# Fitting a nanobody to a DUSAM domain

A mostly helical surface that mixes leucines and isoleucines with polar and charged side chains poses a chemical problem: a binder must cover the greasy parts while compensating any polar group it takes out of water. Here that surface belonged to a DUSAM domain-containing protein from Myxococcaceae. All structures were modelled, and each substitution's effect on binding was computed rather than measured.

Target: MPDQRDWDAVSDLDRDLRNGTALEITEELRDLLRRTAVDVAIPAAEAERALQREADAATLTTEVARRIREGSRRLSRALTESTRRQEAGDMNGARQALRDAQAVEVVPLYVDIAQIQLESLDGD

Starting nanobody: QVQLVESGGGLVQAGGSLRLSCAASRSLFRFFTIGWYRQAPGKQRELVADISSSGSTNYADSVKGRFTIARDNAKNTAYLQMNSLKPEDTAVYYCNAALDRDTEPFLWGQGTQVTVSS

Backbone model:
């Protein structure tokens, strides 16, 4: 399971970068980016290369934050549409909304949440 | 099917306390931000409090210091402890679920009535 505090931290760093704050390369930051890159399915070798230069580490931070934010928004739209279709009695459509989001998602946590919800729709 | 069920509402005298519960039917609860909203007759629905999956809380100014939101992920339940209740707290209280504070809630409960008499 991803640590939510890690994801909050990387998202805050991305916001700081957008606001013009320079990224301070510490071992704590390197460890954070190593963990969160894996969380969002960025290969470890790619993350290690990015950590060699401040500009590349900033790009990695932004990409991690982007995958978190865009994945969250994509899954949220799918859950909303799935709920709407379920309430309308369209169970096949409710499942399809979740499968469509799952099919394009790279972040393992969001794939897992969609799968758990799909299994819930197939319950009793 | 994931559902949110509110409970704990009722009639209480001003200065009293109530504890609202928001129970989820499935184990996905731990991933969600859980919010409490209220709607008084003739008014727009307003945020009361929310709690993130990491436990971070946020409160409307009108309830700070009086209300406390908490979650128990083992029980798939969030709680709103409501102390020092005032007649202006009278409303239907709804819980909801969202993936985070920046996304629209995808699931709402049906609501529970709280009535505070003077």

Numbering runs sequentially along each chain, not by an antibody scheme, and all substitutions were in the nanobody. Initially, its CDR1 lay against target Ile113 and Ile116, CDR2 against Gln4, and CDR3 along the helix from Ser72 to Thr83.

## Trial 1: p.Arg30Asn

This CDR1 substitution was predicted to weaken binding greatly. Neither side chain touched the target steadily, so direct contacts did not explain it. Packing against target Gln4, Thr80 and Gln117 disappeared elsewhere, suggesting an indirect effect.

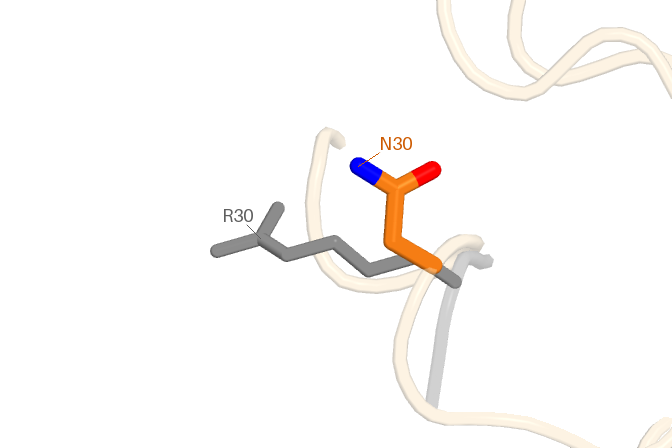
The p.Arg30Asn site, with no target residue near enough to draw; close-ups show old side chains gray, new ones orange and target residues blue. In every panel, a dashed line is a polar contact in that particular model; the text goes by what most predictions agree on, which may be fewer bonds.

## Trial 2: p.Phe31Gly and p.Pro105Tyr

Predicted binding fell sharply with this pair. In CDR1, Phe31 had covered target Met1, Leu109 and Ile113, whereas glycine only grazed the surface. Tyr105 in CDR3 gained contacts with target Ser76 and Leu79, but the pose shifted. Uncovering the hydrophobic patch was a plausible, unisolated cause.

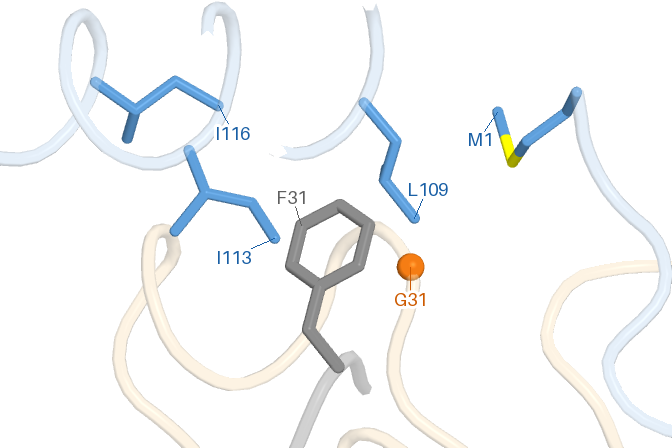
p.Phe31Gly beside target Met1, Leu109, Ile113 and Ile116.

## Trial 3: p.Thr33Ile and p.Thr103Val

Together these were predicted to strengthen binding, and both entered the running best. Ile33 in CDR1 brushed target Gln4, where threonine had made no lasting contact. At CDR3 position 103, replacing a hydroxyl with a methyl moved the packing from target Arg73 and Ser76 to Ser72 and Arg73. Nanobody Arg101 also gained a salt bridge to target Asp8. Neither substitution could be credited alone.

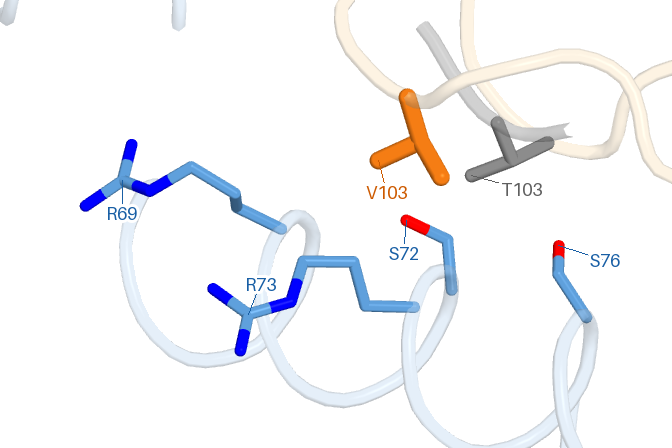
p.Thr103Val among target Arg69, Ser72, Arg73 and Ser76.

## Trial 4: p.Ser53Val and p.Leu99Tyr

The pair was predicted to weaken binding severely, leaving no reliable docked arrangement. Ser53 in CDR2 had barely reached the target, while Leu99 in CDR3 had rested on target Leu75. Tyrosine may have been too bulky or polar there.

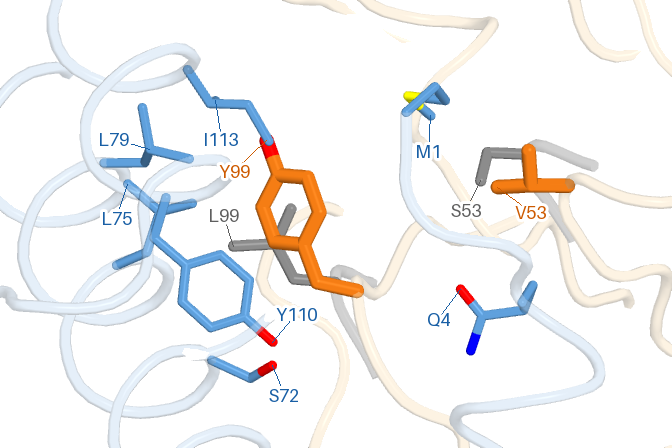
p.Leu99Tyr and p.Ser53Val, with target residues including Met1, Gln4, Leu75 and Leu79.

## Trial 5: p.Arg30Asn and p.Ser54Gln

Weaker binding was predicted for this combination. Asn30 kept a faint contact with target Met1 but lost arginine's with Ile116. In CDR2, Gln54 went beyond serine's light touch, hydrogen-bonding to the target backbone at Pro2 and Gln4. Those bonds may have failed to offset the loss of Arg30.

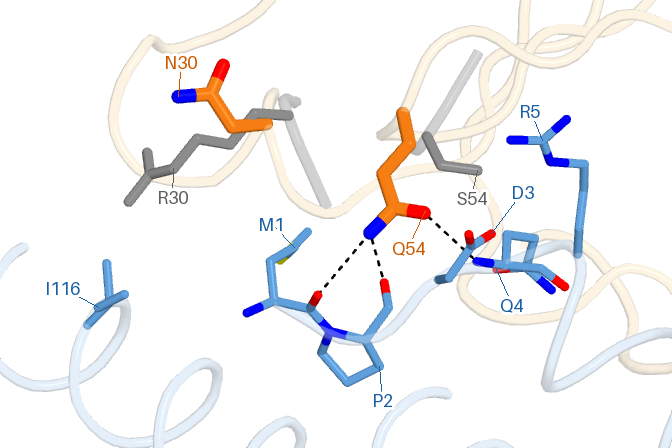
p.Ser54Gln and p.Arg30Asn near target Met1 through Arg5 and Ile116.

## Trial 6: p.Ser54Phe

Phenylalanine here was also predicted to weaken binding. It lay across target Met1 through Gln4, making fuller contact than serine had. This largely polar, possibly mobile chain end may have offered little reward for an aromatic ring.

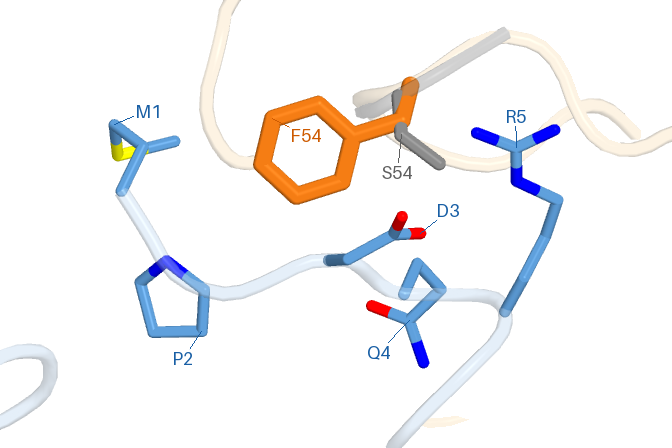
p.Ser54Phe against target Met1 through Arg5.

## Trial 7: p.Val103Ser

A large loss of predicted binding followed this substitution. Serine traded valine's packing on target Ser72 and Arg73 for a hydrogen bond to Ser76, and the salt bridges to target Asp8 and Arg15 disappeared. Valine's branched hydrocarbon probably helped seat CDR3.

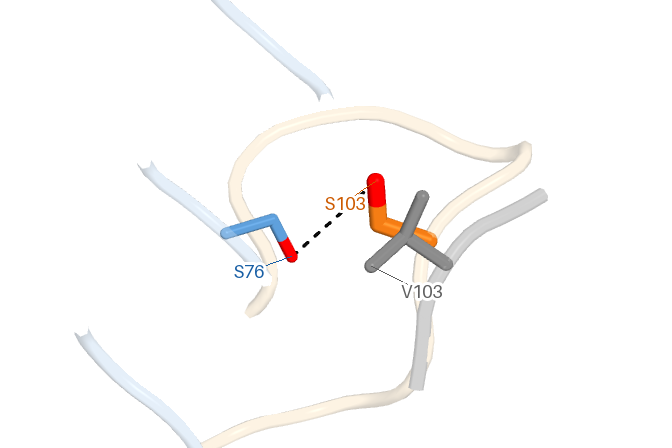
p.Val103Ser near target Ser76, with the old binder laid onto the new pose.

## Trial 8: p.Arg101Asn and p.Glu104Val

These CDR3 substitutions were predicted to weaken binding substantially. Neutral Asn101 lost the salt bridge to target Asp8, Val104 lost glutamate's marginal contact with Ser76, and the pose moved. The missing charge pair seemed the likelier cause.

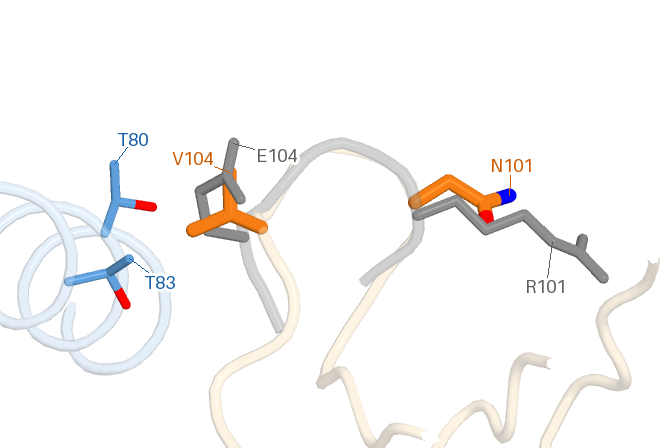
p.Glu104Val and p.Arg101Asn with target Thr80 and Thr83, the old binder laid onto the new pose.

## Trial 9: p.Leu99Gln

On its own, glutamine was predicted to weaken binding drastically. As in the tyrosine trial, no dependable pose emerged. Glutamine is close to leucine in size, so placing a polar group against target Leu75 was probably the problem.

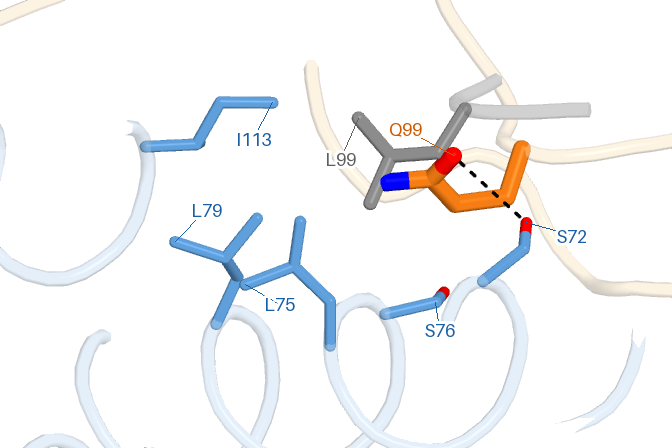
p.Leu99Gln with target Ser72, Leu75, Ser76, Leu79 and Ile113.

## Trial 10: p.Ser53Val and p.Val103Ser

Binding was predicted to weaken, though less than with p.Val103Ser alone. Ser103 again bonded to target Ser76, and the Asp8 salt bridge again vanished. Val53 merely grazed target Met1 and allowed a pose, further implicating Tyr99 in trial 4.

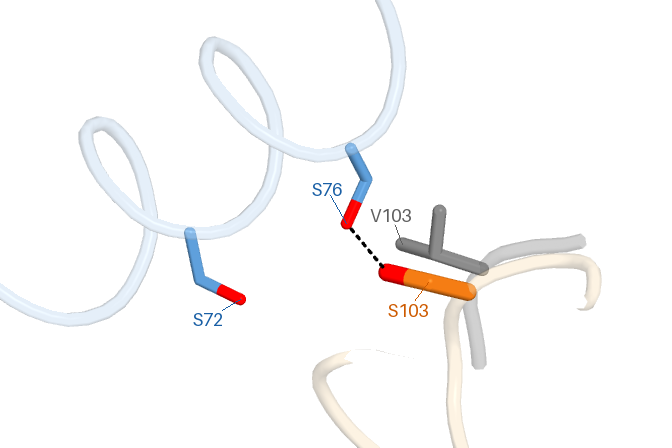
p.Val103Ser near target Ser72 and Ser76, with the old binder laid onto the new pose.

## Trial 11: p.Asp102Gln and p.Phe106Trp

This CDR3 pair was predicted to strengthen binding and became the running best. Gln102 gave up aspartate's salt bridge to target Arg15 without a steady replacement. Trp106 kept phenylalanine's packing on target Leu79, reached Gln117, and hydrogen-bonded to Thr83 and the Leu79 backbone. Contacts alone could not apportion the gain.

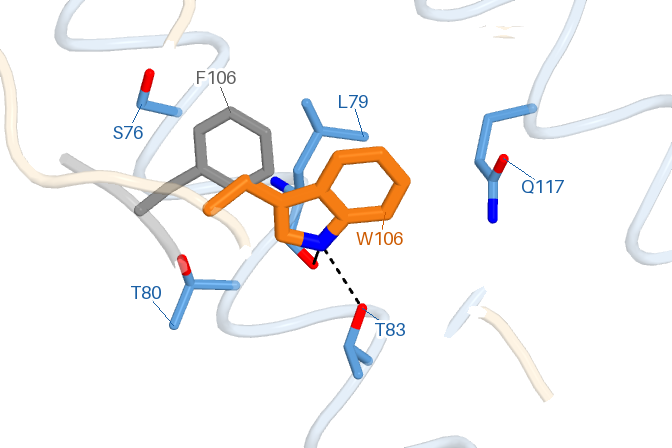
p.Phe106Trp among target Ser76, Leu79, Thr80, Thr83 and Gln117.

## Trial 12: p.Ser56Pro and p.Val103Pro

The two prolines were predicted to weaken binding markedly. Pro56 in CDR2 lay against target Arg5 just as serine had, but Pro103 lost valine's hold on Ser72 and Arg73. Proline's constrained backbone may have reshaped CDR3.

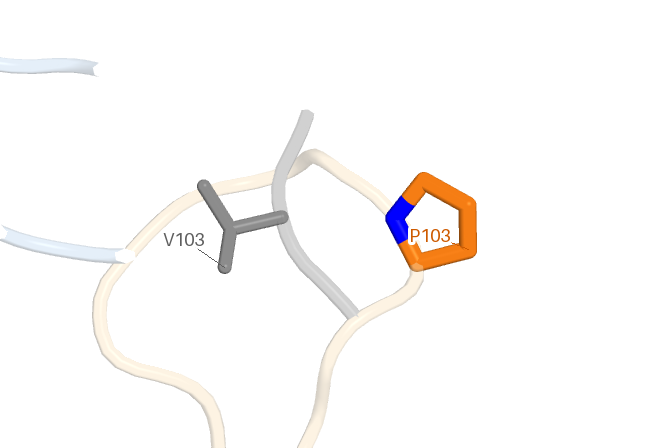
The p.Val103Pro site, with the old binder laid onto the new pose and no target residue near enough to draw.

## Trial 13: p.Trp106Phe

Restoring phenylalanine was predicted to strengthen binding, giving a new running best. Tryptophan's hydrogen bonds went, but the smaller ring sat on target Ser76 and Leu79, while nanobody Ile33 and Ser54 engaged the target's N-terminus more closely.

This design differed from trial 3 only by Gln102, pointing to that substitution as the source of trial 11's gain. Gln102 now hydrogen-bonded to target Ser11 and packed against Arg69.

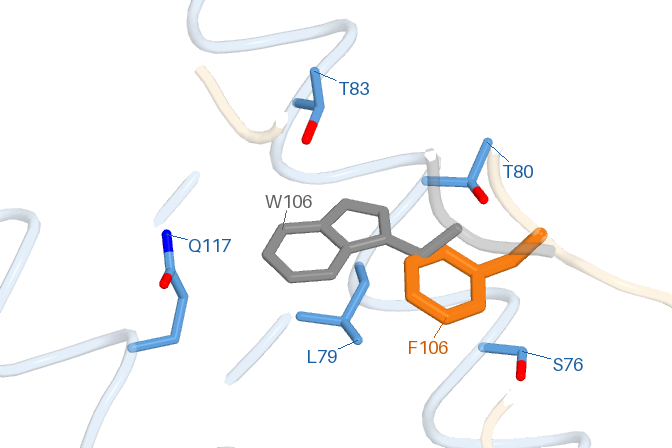
p.Trp106Phe among target Ser76, Leu79, Thr80, Thr83 and Gln117.

## Trial 14: p.Ser52Lys and p.Arg101Thr

Much weaker binding was predicted for this pair. Thr101 lost the salt bridge to target Asp8, and Lys52 in CDR2, where serine had met Gln4, took it over. Contacts with target Asp3 also disappeared. Supplying the charge from another loop was apparently no equivalent.

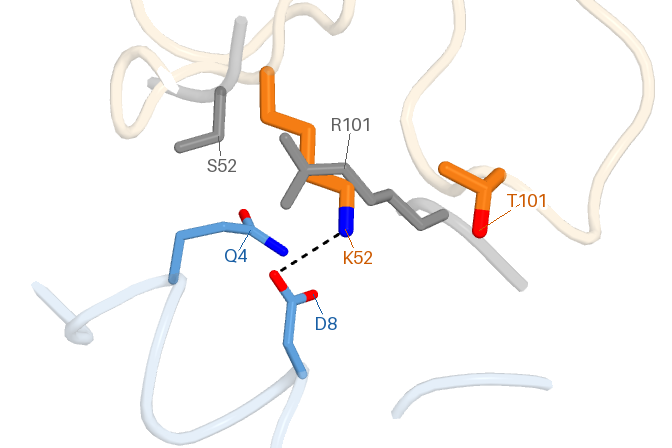
p.Ser52Lys and p.Arg101Thr with target Gln4 and Asp8.

## Trial 15: p.Phe31Gln and p.Phe106Leu

Replacing both rings was predicted to weaken binding. Gln31 retained target Ile113 but lost Met1, Leu109 and Ile116, while Leu106 kept Leu79 and lost Ser76. Reduced nonpolar coverage at either position could have been responsible.

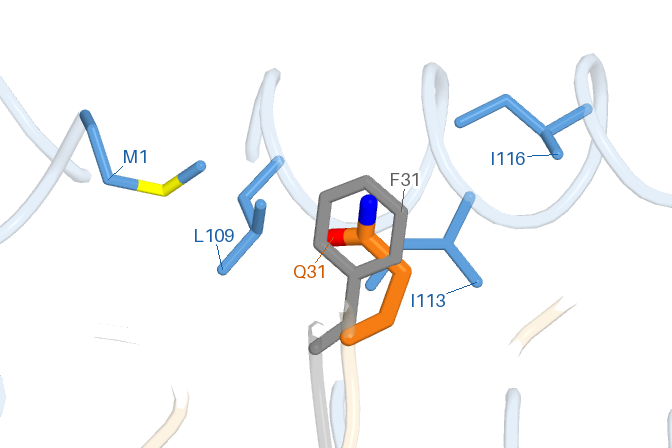
p.Phe31Gln beside target Met1, Leu109, Ile113 and Ile116.

## Trial 16: p.Leu28Gly and p.Gln102Asp

These substitutions were predicted to weaken binding. Glycine in CDR1 surrendered most of leucine's packing on target Ile113, Ile116 and Gln117. Asp102 regained the Arg15 salt bridge at the expense of glutamine's contacts with target Ser11 and Arg69. Both probably contributed.

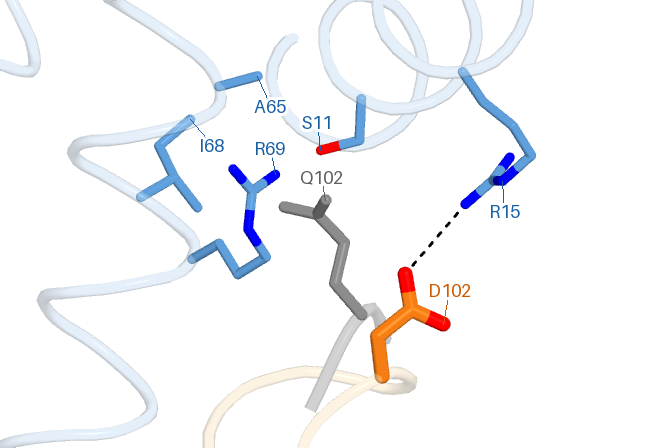
p.Gln102Asp among target Ser11, Arg15, Ala65, Ile68 and Arg69.

## What the predictions favored

The best design came from trial 13 and carried p.Thr33Ile, p.Asp102Gln and p.Thr103Val. It had a confidently modelled interface and was predicted to bind far more strongly than the starting nanobody.

Final nanobody: QVQLVESGGGLVQAGGSLRLSCAASRSLFRFFIIGWYRQAPGKQRELVADISSSGSTNYADSVKGRFTIARDNAKNTAYLQMNSLKPEDTAVYYCNAALDRQVEPFLWGQGTQVTVSS

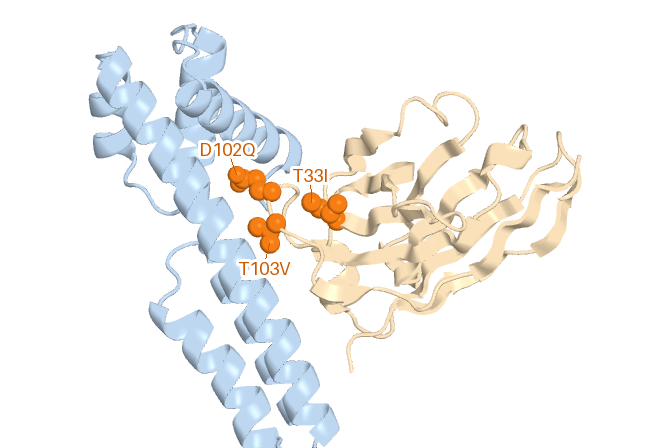
The final complex, with the target pale blue, the binder pale orange and side chains differing from the start as orange spheres.

The predictions favored nonpolar cover on two patches: nanobody Leu28 and Phe31 over the region around target Ile113 and Ile116, and Leu99 and Phe106 over target Leu75, Ser76 and Leu79. They also favored a small branched hydrocarbon, Val103, against target Ser72 and Arg73.

Among polar contacts, they favored Arg101 opposite target Asp8, neutral Gln102 beside Ser11 and Arg69, and a small Ser54 at the target's N-terminus. Arg30 appeared worth keeping despite its scant contact.

The choices to avoid were polar groups at position 99, serine or proline at 103, bulk at 54 and glycine over the hydrophobic patches. Extra hydrogen bonds or salt bridges were no guarantee of stronger predicted binding, especially when they came at the cost of packing.